Substitutions in a minibinder against a bacterial double-stranded beta-helix protein

An arginine in one of the target's loops lay between opposite charges in the starting model, forming a salt bridge with a binder aspartate while sitting close to a binder lysine. The target was a putative conserved bacterial protein containing a double-stranded beta-helix domain, and the binder was an 85-residue minibinder. All structures and outcomes here came from prediction, and no affinity was measured.

Target sequence: MDKYLIKKAEIEAMPGLDKTHFLNQGARRINKSLGDLTGLTGIGFHIIELAPDSESTEYHVHYFEDECVYVLSGEGKVIIDDQEYEISEGDFIGYRAGGLPHTMINSGQEILRCIVTGQRLAHDMADYPKQNKRIYRNIGHAADLVDLSQIAHPSVGQKT

Starting binder sequence: SEELEELLDELEEIARRYARGEFRSKFEMFRESKRAVLLNGALVSKPDVRKKVVEVLRYLADKYVGPEDFEAFRDTVLFGGDDHV

Predicted starting complex, target first:
Amino acid sequence: MDKYLIKKAEIEAMPGLDKTHFLNQGARRINKSLGDLTGLTGIGFHIIELAPDSESTEYHVHYFEDECVYVLSGEGKVIIDDQEYEISEGDFIGYRAGGLPHTMINSGQEILRCIVTGQRLAHDMADYPKQNKRIYRNIGHAADLVDLSQIAHPSVGQKT
Amino acid sequence: SEELEELLDELEEIARRYARGEFRSKFEMFRESKRAVLLNGALVSKPDVRKKVVEVLRYLADKYVGPEDFEAFRDTVLFGGDDHV
């Protein structure tokens, strides 16, 4: 791994990776992982591009990882706890760990371009409330996806 | 295609380097493999190419890493677990 610097022209010329979320076919984006290309492990750092009508990801909340978005160009909406807010160039969104579920949608006519960055902890848990699912991510293991209705909350107390 | 064959050969060479102990961990090898895919993003964005890459990652996990590591390898290289935003 030798690269530290990626120039603007190189970033703009990148085709990126066209990604569709496994739980949501409308959640499609071009993703340019600058963090991975420069060897970052503790922080994800991406340029994302959303075509009109595309969602950034499936509606979700992370319980341990902070995440944030900065809008580089274009306009759209962020959905936070089922409420819509307009976003445009220069806006910042801070998705604190354990906060409210969220996603973004490009409701405009142009490409919505954003910086997305977030923690990459060894362990995290996230919910997809509209899918009634939880995902567990643990370094060294495949992600585990479970239905929320099947999760037990056993007591370790001695209530007899 | 020649571009696909070059990518697949690179992925196999990365896995061989891991088997030779040239990485500090399997996760460094997964990340190097991810970088190769990211540099070929337009190619890998094609569904038939992505499917072929998944098949090769399974073969490489079985041969060089451990069959129990396939899903983590696949997820890191192709899906990244980057559900952020």

Each mutant was compared with the parent sequence, meaning the best design at that point. All substitutions were in the binder.

The first mutant combined Ser45Pro and Asp83Ala. Ser45, in helix 2, had hydrogen-bonded to the backbone of target Asp18, while Asp83, in the C-terminal tail, had grazed target Thr57. The pair merited attention because it impaired predicted binding. No reliable pose emerged. Proline lacks serine's hydroxyl and may have distorted the helix, but the two effects were not separated.

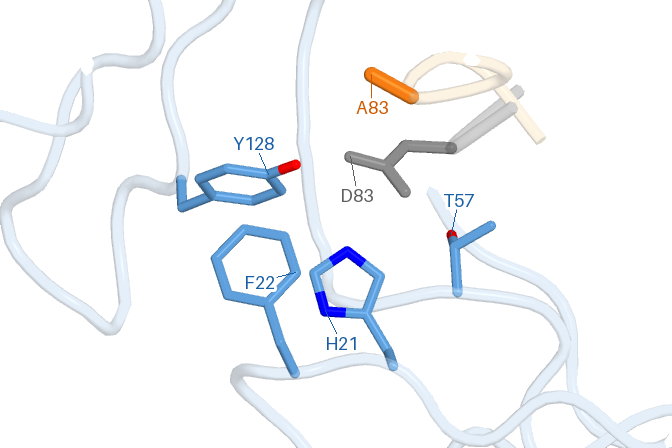
Asp83Ala near target His21, Phe22, Thr57 and Tyr128, with the old side chain gray, the new one orange and target residues blue. These views use one predicted model apiece and draw its polar contacts as dashes; the discussion ignores those that don't recur across predictions.

Phe27Glu replaced a helix 2 ring that had rested against target Gly140. The main finding was a stronger predicted interaction, and the mutant became the parent sequence. Glu27 kept the Gly140 contact, while binder Leu38 reached target Ser33 and binder Asp82 formed a salt bridge with target Lys19. The benefit may therefore have come from a small shift in how the binder sat.

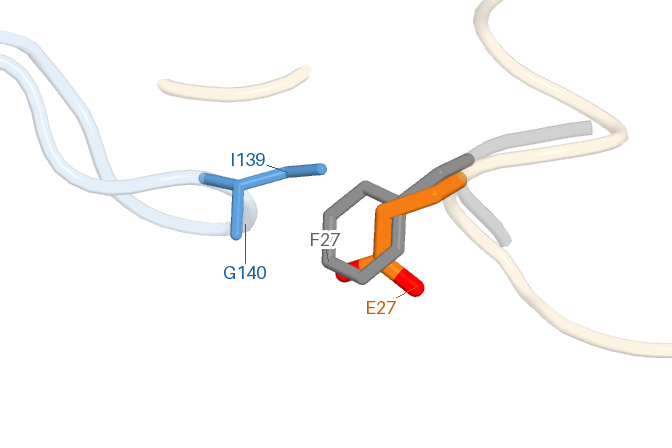
Phe27Glu beside target Ile139 and Gly140.

Ser45Asn changed the serine that lay against target Asp18 and bonded to its backbone. Predicted binding improved, and the substitution was carried forward. Asn45 hydrogen-bonded to the backbones of target Gly16 and Asp18 and touched target Leu17, as did binder Val37 and Leu38. The longer amide probably bridged this stretch of backbone better than a hydroxyl, offsetting lost polar contacts with target Lys19 and Ala143.

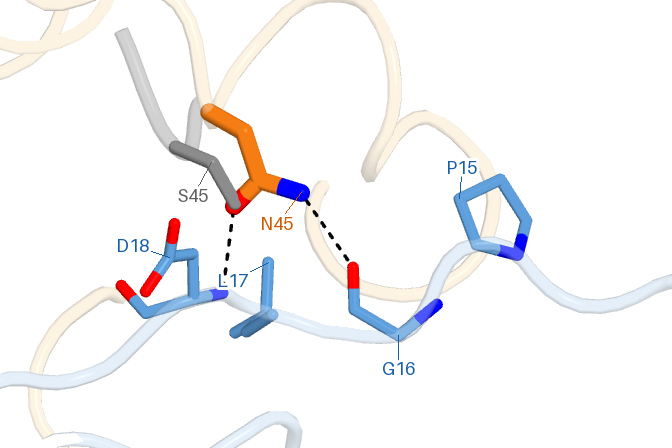
Ser45Asn with target Pro15, Gly16, Leu17 and Asp18.

Leu38Tyr altered a helix 2 residue nestled against target Leu17, Ser33 and Leu37. It was of interest because it greatly impaired modelled binding. Tyr38 hydrogen-bonded to target Lys19 and Asn31 and reached Lys32, but left Leu37. The new polar contacts apparently could not replace leucine's hydrophobic fit.

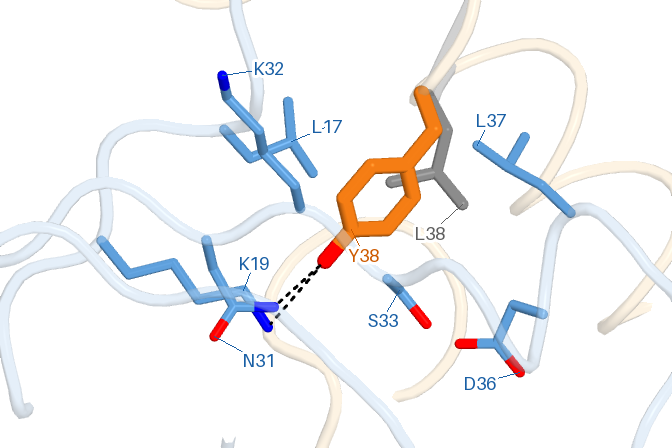
Leu38Tyr among target residues including Leu17, Lys19, Asn31, Ser33 and Leu37.

Ala72Met and Asp82Glu were made together. Ala72, in helix 4, had touched target His141, and Asp82 had contacted target Arg137 and paired with Arg120. Overall, they left the predicted interaction about the same, and neither was kept. Met72 added contact with target Gly140, whereas Glu82 lost the Arg120 salt bridge. The effects may have been small or may have cancelled.

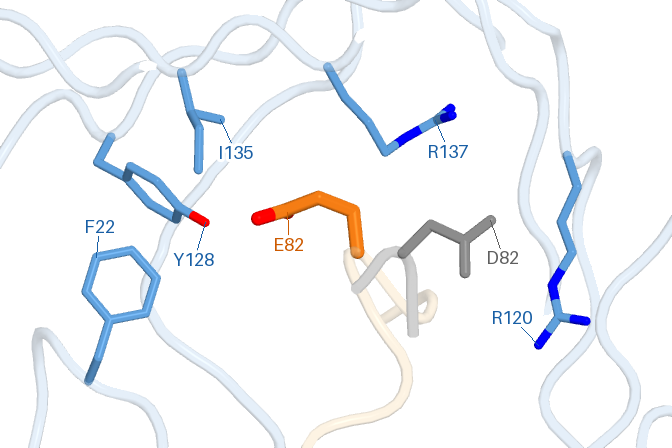
Asp82Glu with target Phe22, Arg120, Tyr128, Ile135 and Arg137.

The next mutant joined Val37Trp, at a helix 2 contact with target Leu17, to Asp82Gln, beside target Arg120 and Arg137. Computed binding deteriorated sharply. Neither new residue held a steady contact, and binder Leu38 lost its packing against target Leu17, Ser33 and Leu37. The bulky tryptophan may have displaced helix 2, although removing the charge at 82 could also have contributed.

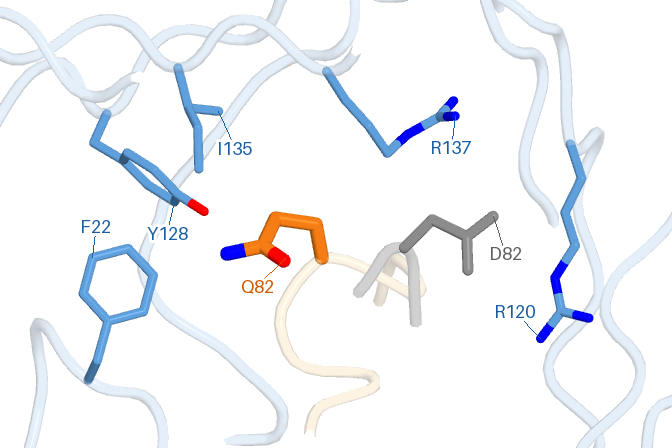
Asp82Gln with target Phe22, Arg120, Tyr128, Ile135 and Arg137.

Val85Gln changed the binder's last residue, which had packed against target Val69, Tyr95 and Val116 and bonded through its backbone to Thr57 and Glu67. It was notable for scarcely moving predicted binding, and was not retained. Gln85 only brushed the target, but binder Asp83 gained a salt bridge with target Arg120, suggesting that the tail could rearrange to compensate.

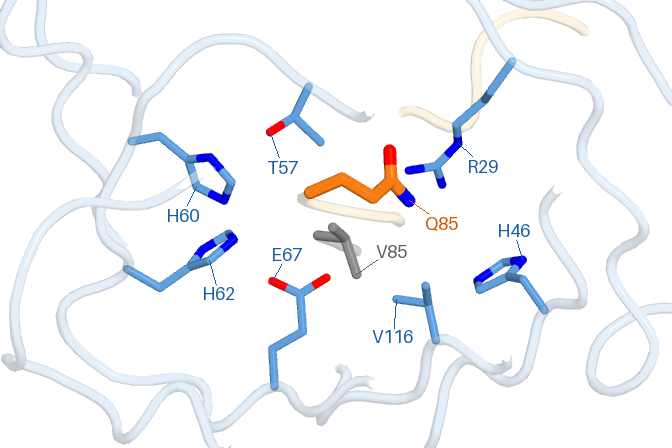
Val85Gln among target residues including Arg29, His46, Thr57, Glu67 and Val116.

Arg31Ala and Val44Glu replaced helix 2 residues that had leaned on target Thr41 and Leu17, respectively. The central result was a much weaker predicted interaction, with no dependable placement of the binder. A charge beside hydrophobic Leu17 was plausibly unfavorable, as was losing the long arginine side chain, but neither was tested alone.

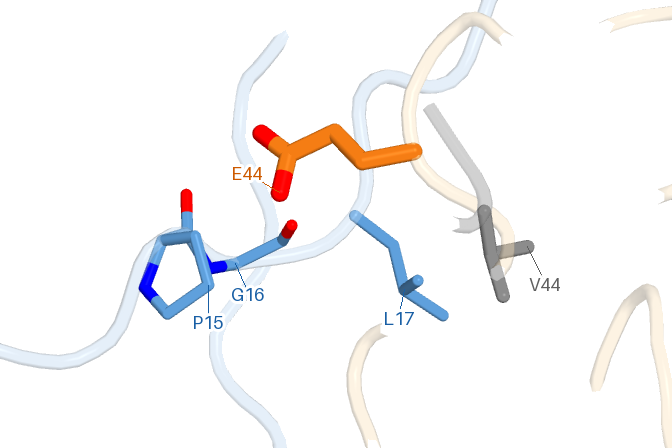
Val44Glu beside target Pro15, Gly16 and Leu17.

Leu38Arg was paired with Ala72Glu. The leucine had contacted target Leu17, Ser33 and Leu37, and the alanine target His141. In sum, modelled binding deteriorated. Arg38 kept Leu17 and Leu37 but brought its positive charge near target Lys19, while Glu72 hydrogen-bonded to the backbone of target Gly140. Repulsion may have outweighed that bond, consistent with a preference for leucine at 38, though the cause was not isolated.

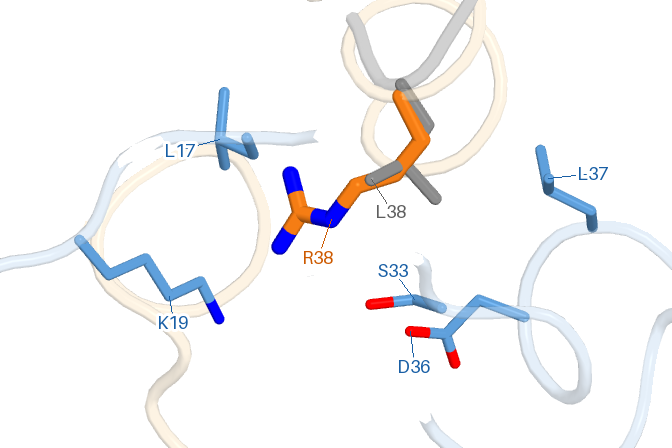
Leu38Arg with target Leu17, Lys19, Ser33, Asp36 and Leu37.

Asn45Met and Gly80Gln changed the asparagine bonded to the backbones of target Gly16 and Asp18 and a tail glycine that skimmed target Lys19. The combination deserved note because it severely impaired predicted binding. The complex could not be modelled with confidence. Methionine cannot reproduce the amide's hydrogen bonds, which offered one explanation, and the loss of glycine's flexibility offered another.

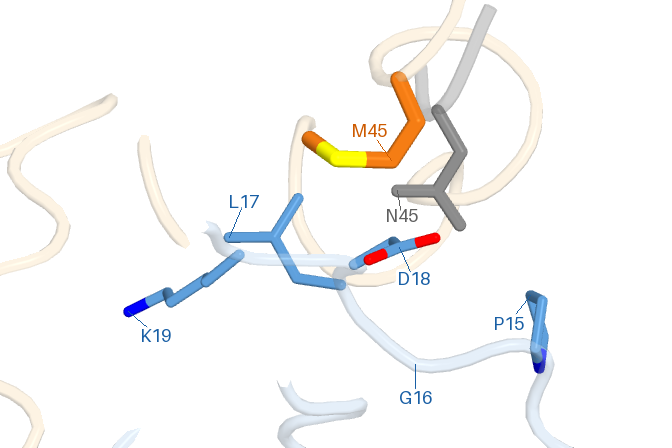
Asn45Met with target Pro15, Gly16, Leu17, Asp18 and Lys19.

Arg50Tyr replaced a helix 3 residue that had also hydrogen-bonded to the backbone of target Asp18. The computed interaction was essentially unaltered, and the parent sequence stood. Tyr50 made no persistent target contact, so the arginine's bond appeared dispensable, perhaps because binder Asn45 held the same segment.

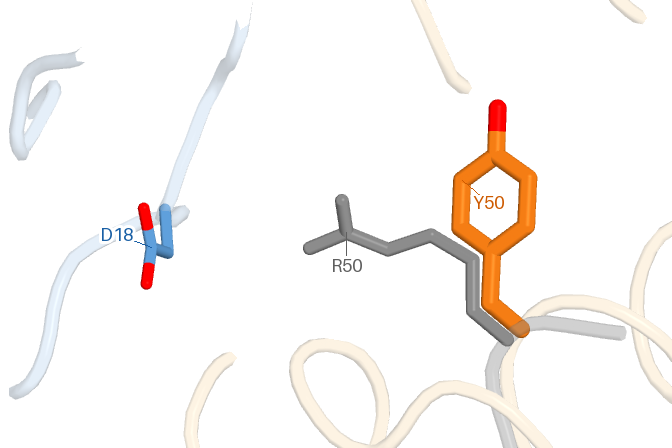
Arg50Tyr near target Asp18.

His84Asn altered a tail residue that had packed against target Glu67 and Gly118 and made hydrogen bonds with Arg29, Glu67 and Gln119. Predicted binding held steady, and the histidine was kept. Asn84 made only glancing contacts. New links from binder Asp83 to target Arg120 and from binder Lys26 to the backbone of target Gly140 may have made up the difference.

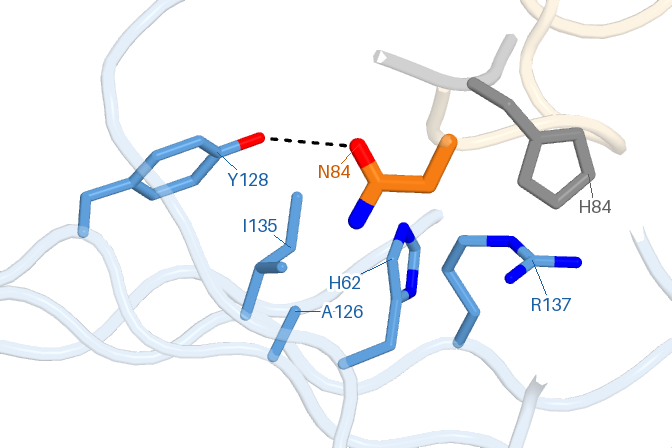
His84Asn, with the old binder laid onto the new pose, near target His62, Ala126, Tyr128, Ile135 and Arg137.

Gly41Ala was combined with Phe79Asn. Gly41, in helix 2, had lightly touched target Pro15, Gly16 and Leu17, and Phe79, in the tail, had grazed target Lys19. This mutant merited attention because it improved predicted binding, and both substitutions entered the parent sequence. Ala41 settled against Gly16 and Leu17, while Asn79 remained at the margin and a few contacts elsewhere lapsed. The added methyl group may have filled a gap and steadied the helix, but a contribution from Asn79 could not be excluded.

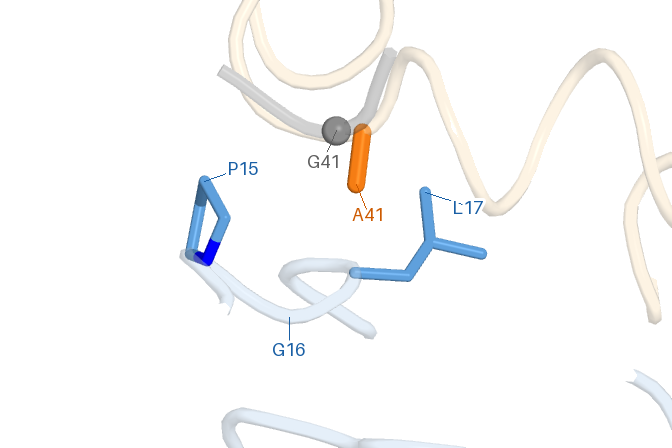
Gly41Ala beside target Pro15, Gly16 and Leu17.

Leu78Val shortened a helix 4 residue just within reach of target Leu17. The finding was that it left the modelled interaction much as before, and it was not adopted. Val78 was similarly peripheral, which probably explained the indifference, although binder Glu27 gained contact with target Ile139.

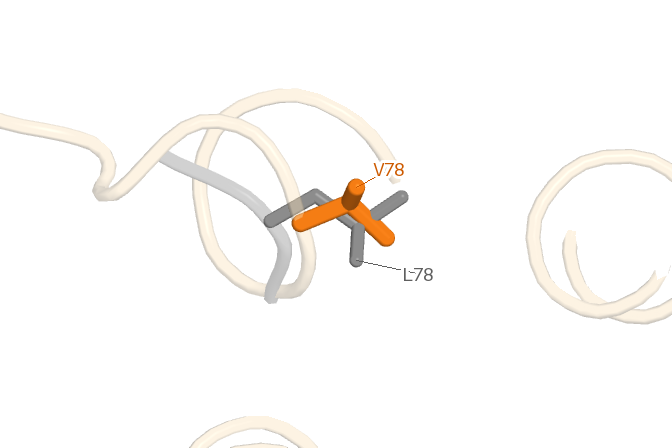
Leu78Val, with no target residue close enough to be drawn.

His84Met replaced the histidine lying against target Glu67 and Gly118 and bonded to Arg29 and Gln119. Computed binding held level, and the parent sequence was unchanged. Met84 kept its backbone bond to target Arg29 and packed against His46, Val116, Thr117 and Gly118. Together with the asparagine mutant, this suggested that the position did not require an imidazole ring.

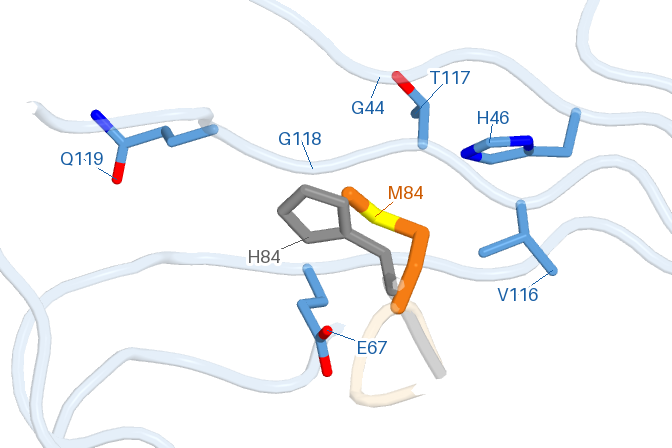
His84Met among target residues including His46, Glu67, Val116, Thr117 and Gly118.

The best design carried Phe27Glu, Gly41Ala, Ser45Asn and Phe79Asn. It was predicted to bind far better than the starting sequence, with a confidently modelled interface.

Final binder sequence: SEELEELLDELEEIARRYARGEFRSKEEMFRESKRAVLLNAALVNKPDVRKKVVEVLRYLADKYVGPEDFEAFRDTVLNGGDDHV

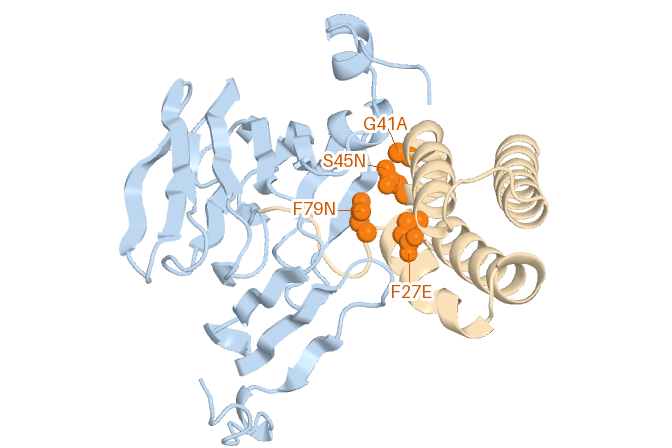
The final complex, with the target pale blue, the binder pale orange and side chains that differ from the start as orange spheres.

The predictions favored an interface carried by binder helix 2, laid against target Pro15 to Asp18 and target Asp36 and Leu37. The clearest preferences in the binder were asparagine at 45, to bond with the target backbone, leucine at 38, to pack against target Leu37, and glutamate over phenylalanine at 27. Paired substitutions gave less direct support for a small alanine at 41 together with asparagine at 79, and for keeping Arg31 and the compact, hydrophobic Val37 and Val44. The salt bridge from binder Lys34 to target Asp36 persisted but was not tested. Binder positions 50, 78, 84 and 85 tolerated the replacements tried, even where contacts were lost. The models argued against tyrosine at 38 and, with the doubt attached to paired changes, against positive charge at 38, bulk at 37, negative charge at 44 and side chains at 45 that cannot hydrogen-bond to the target backbone.